# Design review: a minibinder for a DUF3833 protein

## The starting design and how it sits

The starting design is a 63-residue helical minibinder directed at a DUF3833 domain-containing protein from Sphingomonadaceae. Nothing here is measured experimentally: structures and binding effects alike are computed predictions.

Target sequence: MTLPALRHLPVMPILALALAGCVATPRIGPVAAAPAFVPNDFFSGRSEGTASLKVIFRSAVPVRVESLGSINADGALVLDQTVFEGDKPPRQRHWLIRRTGPNRYAGTLSDATSPVIGEVTGNRLHLGFGMKGGMHAQQWLTLAPDGQSAHNIMVVRKFGLTLAVLDETIRKIDPAG

Starting binder sequence: SERERFLRELRELVERLKRKFPDPEEFLEMVREFVRVHQEEFGIDFSGYRDDLERFIREVLRR

The binder settles over two target loops, each bearing a phenylalanine. Target F57 is surrounded by binder F6, L10 and L13 from helix 1, F34 and H38 from helix 2, and I44 and F46 from the following loop. Target F159 meets binder L17, K20, F21, M30, E33 and F34. Salt bridges join binder E9 to target K54 and binder E33 to target K158, while the end of helix 2 rests on target M135.

Each candidate is compared with the parent sequence, meaning the best design at that point. Residues belong to the binder unless marked as the target's.

## The edge of helix 1 and the face of helix 2

Should E12→Q be made, recognition of the target is predicted to continue essentially unaltered. The helix 1 glutamate only grazes target C22, and glutamine rests against target G21. The charge seems to matter little at this edge, and the parent sequence keeps E12.

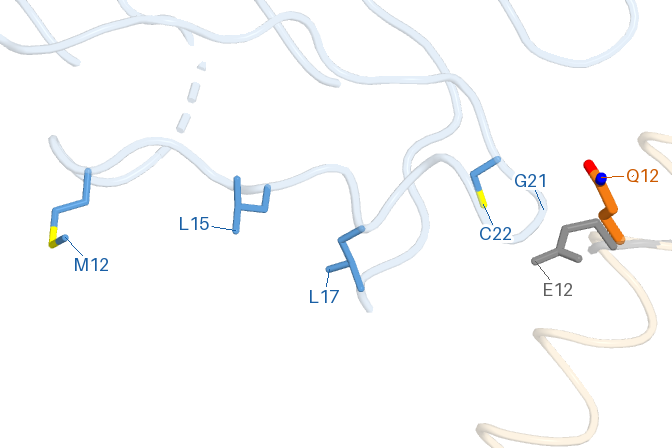
E12→Q near target G21 and C22, with the old side chain gray, the new one orange and target residues blue. Only one of the repeated predictions is pictured each time, with dashes for its possible hydrogen bonds; the text goes by what most predictions agree on, which may be fewer bonds.

The F21→I, E33→I and H38→K variant should bind far less tightly than the parent sequence, by prediction. In the parent, loop residue F21 touches target F159, E33 pairs with target K158, and H38 lies against target I56, F57 and L163. The candidate has no reliable modelled position and is dropped. Losing a salt bridge and putting lysine among nonpolar groups are both plausible costs.

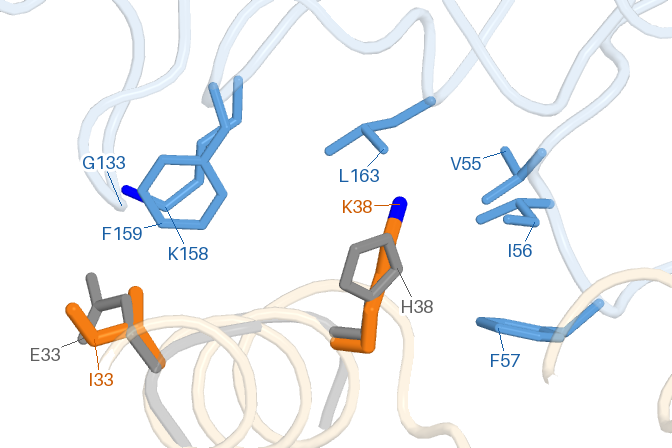
H38→K and E33→I, overlaid on the parent's pose, near target I56, F57, K158, F159 and L163.

As long as E33→I and F42→L are included, the binder is expected to fall well short of the parent sequence. Isoleucine cannot pair with target K158, and leucine replaces the ring that covers target V55 and M135 at the end of helix 2. With the bound arrangement uncertain, either change could be responsible, and neither is kept.

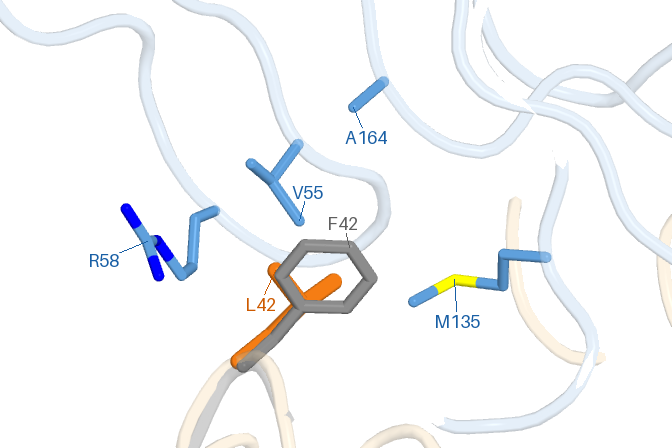
F42→L, overlaid on the parent's pose, near target V55, R58 and M135.

With R11→M, F42→Y and E59→M installed, the candidate is predicted to be a much inferior binder. R11 in helix 1 and E59 in helix 3 make no lasting target contact, so suspicion falls on the tyrosine hydroxyl near target V55 and M135. No dependable complex emerges to confirm this, and removing two charges could also disturb the binder itself. The parent stands.

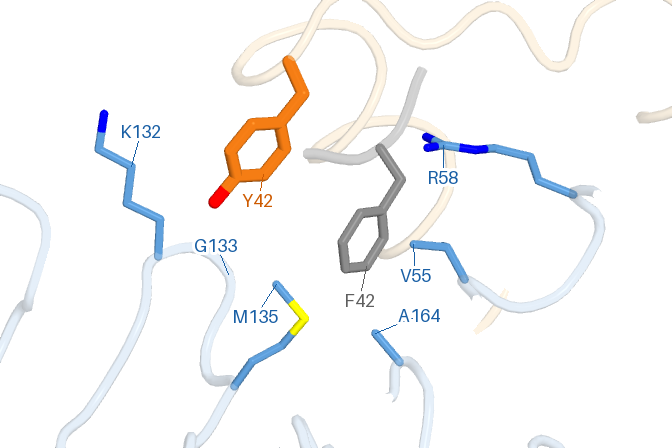
F42→Y, overlaid on the parent's pose, near target V55, M135 and A164.

## The flanks at target L161 and M135

The R16→Q and L17→I mutant is predicted to bind more avidly than the parent sequence. In helix 1, Q16 keeps arginine's contact with target L161 and adds target G21, whereas I17 leaves target F159 and only brushes target L161. E12 now packs against target C22, while E9 loses its packing with target I56 and K20 with target F159. This mixed exchange does not clearly explain the gain. Both replacements enter the parent sequence.

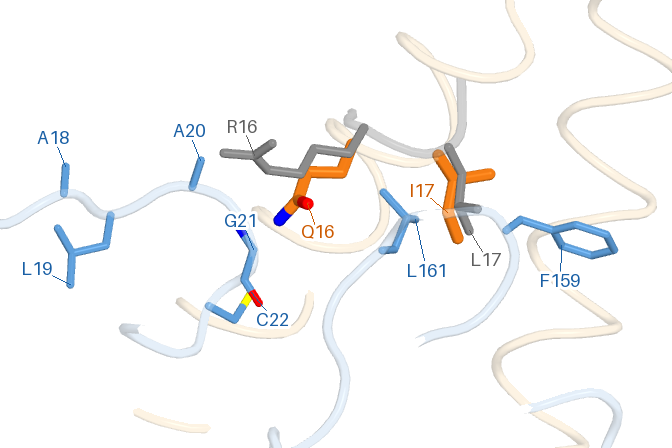
R16→Q and L17→I near target G21, C22, F159 and L161.

Should E41→D be made, modelled recognition of the target deteriorates sharply. Glutamate reaches from helix 2 to target K132 and M135, but aspartate only skims target G133. V37 also loses its packing against target G133 and M135, as does E33 against target K158. The charge is unchanged, so the likely cause is the shorter side chain, perhaps together with aspartate's poorer fit in a helix. E41 stays.

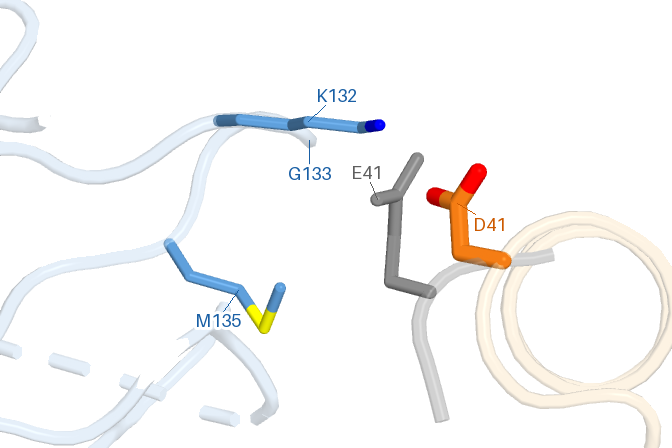
E41→D near target K132, G133 and M135.

## Around target F57

The E9→I, K20→I and I44→A variant is expected to bind far less tightly than the parent sequence. E9 supplies both the salt bridge to target K54 and a hydrogen bond to the backbone of target F57, and an isoleucine side chain can make neither. Alanine trims the loop side chain lying on target F57 and R58, while K20 has only glancing contacts to lose. These losses may explain why the candidate cannot be placed reliably, and it is set aside.

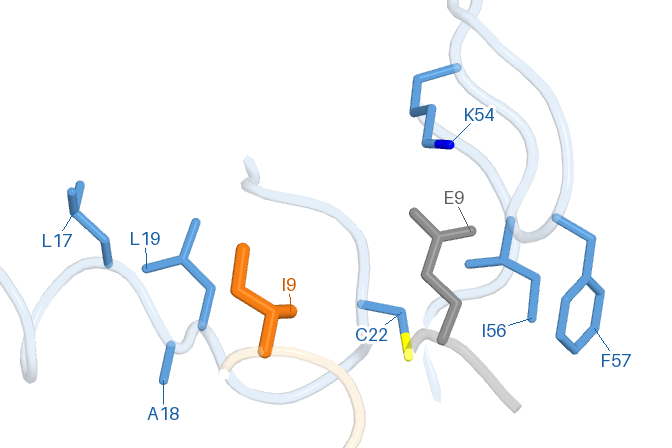
E9→I, overlaid on the parent's pose, near target K54, I56 and F57.

As long as E9→Y and L10→Y are included, the binder is predicted to underperform the parent sequence badly. Both original residues touch target F57. Two bulky rings may crowd it, and the charge partner of target K54 is again missing, though no trustworthy pose separates these effects. Neither replacement is retained.

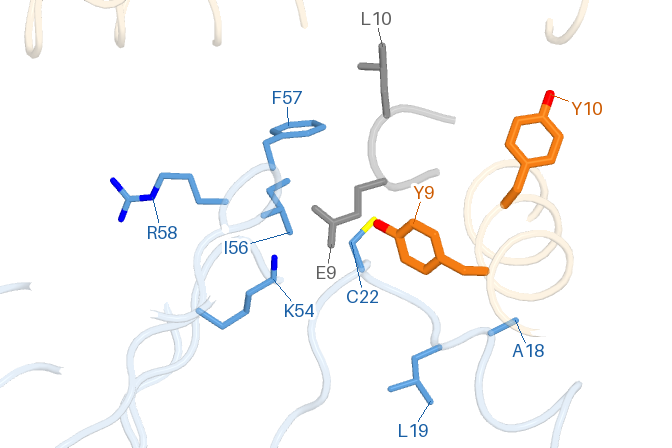
E9→Y and L10→Y, overlaid on the parent's pose, near target K54, I56 and F57.

With L13→F installed, the candidate is computed to be a superior binder. Leucine at this helix 1 position touches target I56 and F57; phenylalanine keeps both and extends to target L161 and L163. Bridging the two hydrophobic patches probably outweighs the contacts lost between Q16 and target L161 and between H38 and target I56. F13 joins the parent sequence.

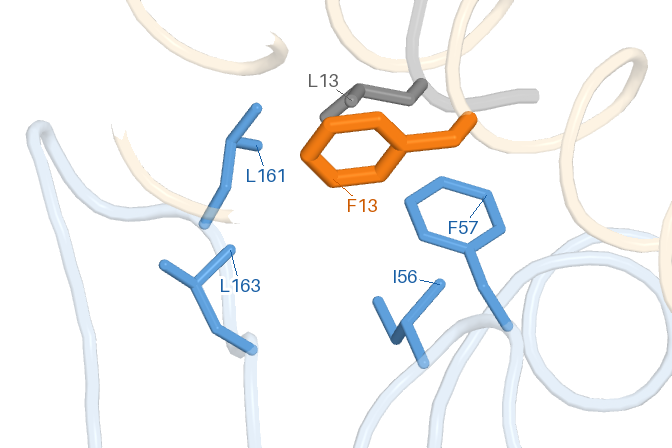
L13→F near target I56, F57, L161 and L163.

## Along target K158, F159 and L163

The F34→Y and F42→L mutant is expected to bind much less avidly than the parent sequence. F34 sits among target K158, F159, L161 and L163, where an added hydroxyl may lack a partner. F42 covers target V55, M135 and L163, a patch that leucine may fill poorly. The modelled complex is too uncertain to distinguish these ideas, and the parent is unchanged.

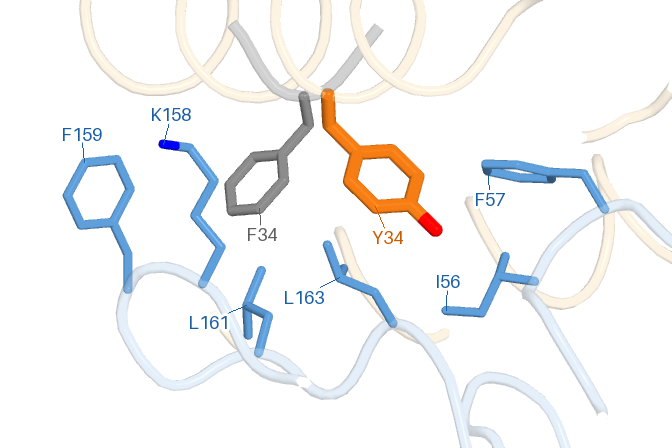
F34→Y, overlaid on the parent's pose, near target K158, F159, L161 and L163.

Should R5→Y, Q16→W and M30→W be made, recognition is predicted to deteriorate severely. In helix 1, R5 hydrogen-bonds to target S59 and Q16 touches target C22; in helix 2, M30 rests on target F159. Three large aromatics may not fit, but without a well-defined pose this is conjecture. None is carried forward.

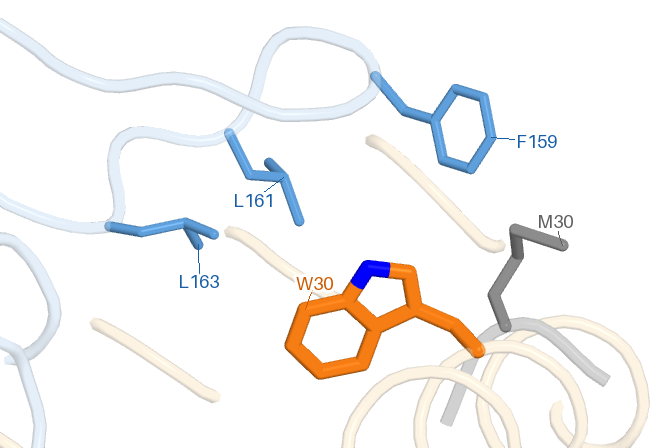
M30→W, overlaid on the parent's pose, near target F159, L161 and L163.

The I17→L, F34→H and R55→E variant is predicted to bind far less tightly than the parent sequence. L17 regains packing on target L161, and position 55 in helix 3 has no steady target contact either way. H34 gains a hydrogen bond to the backbone of target K158 but gives up target L161 and L163, and F13 also loses target L163. A polar bond seems a poor exchange for that hydrophobic coverage, although H34 is not tested alone. The candidate is dropped.

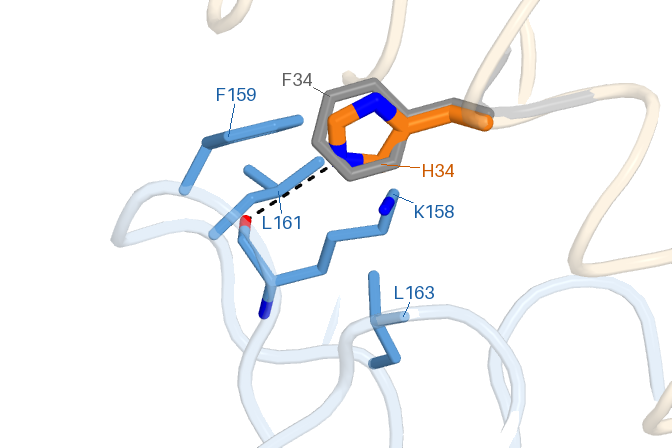
F34→H near target K158, F159, L161 and L163.

As long as F13→L, Q16→W and F42→Q are included, the binder is expected to trail the parent sequence by a wide margin. The changes remove the ring reaching target L161 and L163, add bulk near target C22, and offer a polar amide to target V55 and M135. No convincing bound arrangement appears, so the cost cannot be apportioned. The parent stands.

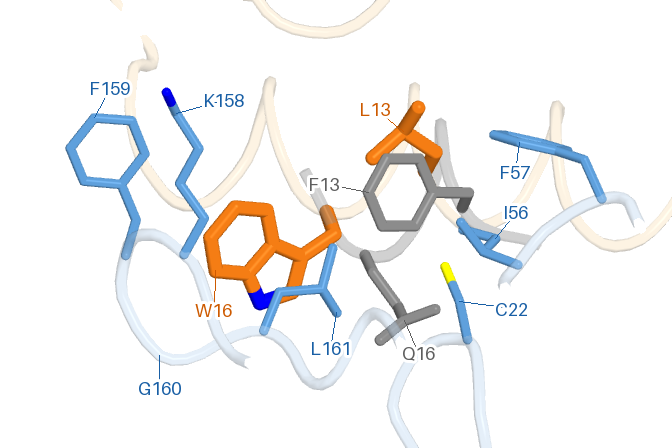
F13→L and Q16→W near target C22, I56, F57 and L161.

With F13→L, F34→M and H38→L installed, the candidate is predicted to prove a superior binder. L13 retreats to target I56 and F57, and M34 keeps target K158, F159 and L163 while releasing target L161. L38 holds histidine's contacts with target F57 and L163 and adds target I56. Elsewhere, Q16 regains target L161 and F42 gains target A164. A more uniformly nonpolar center plausibly suits this surface, but the gain belongs to the set, and all three enter the parent sequence.

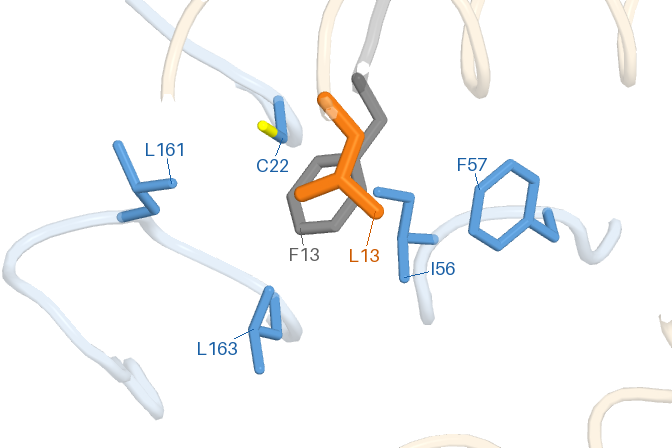
F13→L near target I56, F57, L161 and L163.

## The helix ends

The E41→F and G43→W mutant should, by prediction, bind about as the parent sequence does. F41 keeps target K132 and M135 and adds target G133, suggesting that reach matters more here than charge. In the loop, W43 makes the same backbone hydrogen bond to target R58 as glycine, with no added packing. L38 loses target I56, and the pair is not adopted.

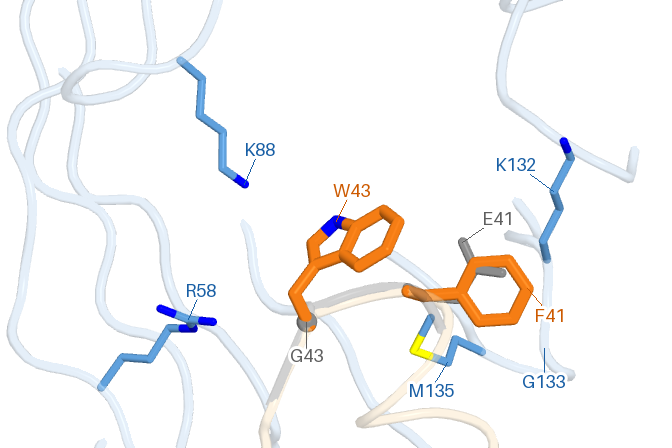
E41→F and G43→W near target R58, K132, G133 and M135.

Should E2→D be made, recognition is expected to continue much as before. Neither acid makes a persistent target contact from the start of helix 1, and E2 remains.

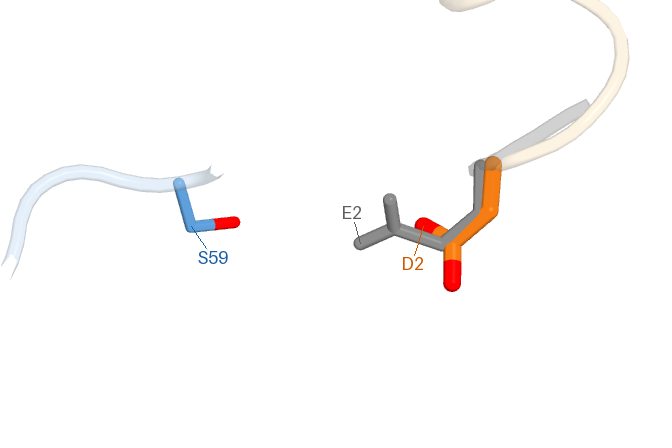
E2→D with target S59.

The R5→Q and E41→Q variant is predicted to bind about as well as the parent sequence. Q5 gives up only a faint touch on target S59. Q41 lies against target K132 and M135 as glutamate does, again suggesting that the negative charge is dispensable. The parent is retained.

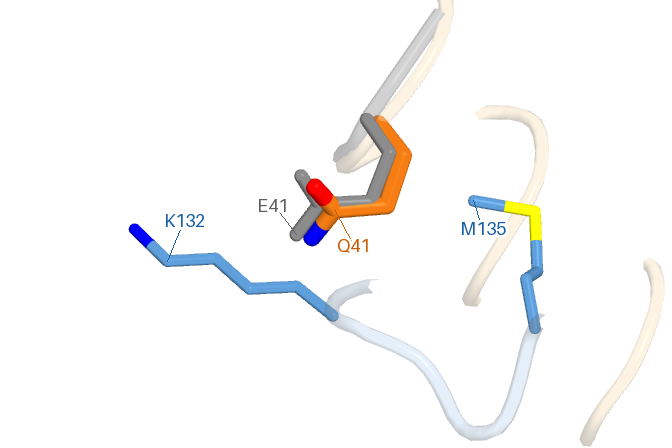
E41→Q near target K132 and M135.

## The hydrophobic center and its rim

As long as M34→F and L38→A are included together, the binder is expected to track the parent sequence closely. A38 loses target I56 and L163 and scarcely reaches target F57, while F34 adds target L161, perhaps in compensation. This candidate differs from the earlier R16→Q, L17→I parent only in having alanine for H38, which indirectly suggests that removing the histidine helps. M34 and L38 stay.

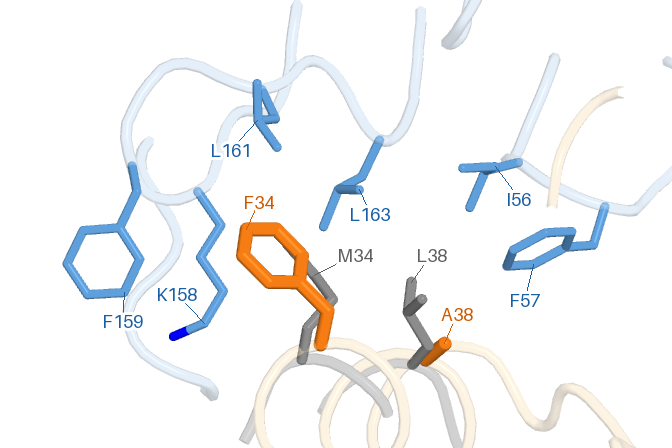
M34→F and L38→A near target I56, F57, F159, L161 and L163.

With R5→T, Q16→I and M30→V installed, the candidate is computed to be a roughly equivalent binder. T5 has no steady target contact, I16 adds target G21 and C22 while keeping target L161, and V30 still meets target F159. L13 loses target I56. The extra rim packing brings no evident net benefit, and the parent is kept.

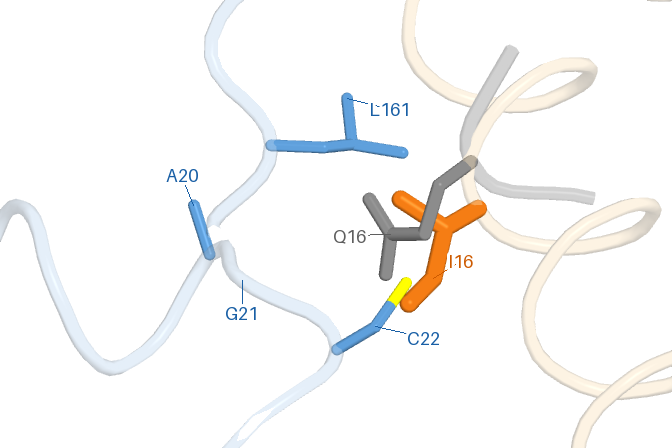
Q16→I near target G21, C22 and L161.

## The whole interface

The best design carries R16→Q, L17→I, F34→M and H38→L, with position 13 back at leucine. It is predicted to bind far better than the starting design, and its interface is modelled with confidence.

Final binder sequence: SERERFLRELRELVEQIKRKFPDPEEFLEMVREMVRVLQEEFGIDFSGYRDDLERFIREVLRR

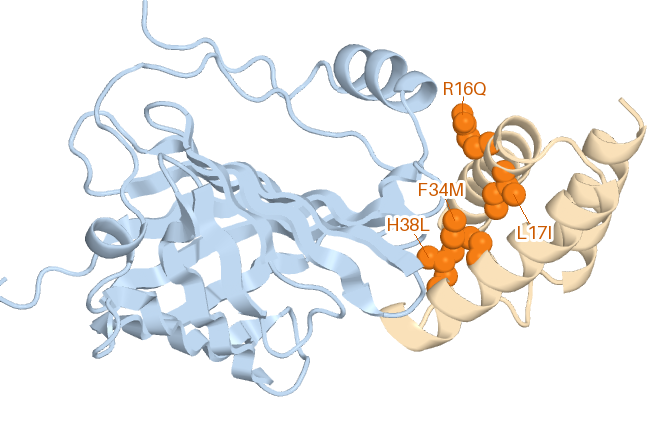
The final complex, with the target pale blue, the binder pale orange and side chains that differ from the start as orange spheres.

The predictions favor a nonpolar pocket around target F57, built from F6, L10, L13, L38, I44 and F46, with F21 and M30 against target F159. Position 34 suits methionine or phenylalanine reaching target L163. Position 38 suits leucine, or alanine alongside F34, and phenylalanine at 13 helps when F34 and H38 are present. Position 41 appears to need enough length to reach target K132 and M135, whether charged or not, while positions 2, 5 and 12 tolerate some change.

They also favor keeping E9 and E33 opposite target K54 and K158, and F42 over target V55 and M135, although these three are only ever replaced alongside other changes. The clearest thing to avoid is aspartate at 41. On the weaker evidence of combined replacements, the predictions also disfavor histidine or tyrosine at 34, lysine at 38, and bulky aromatics at 10, 16 and 30.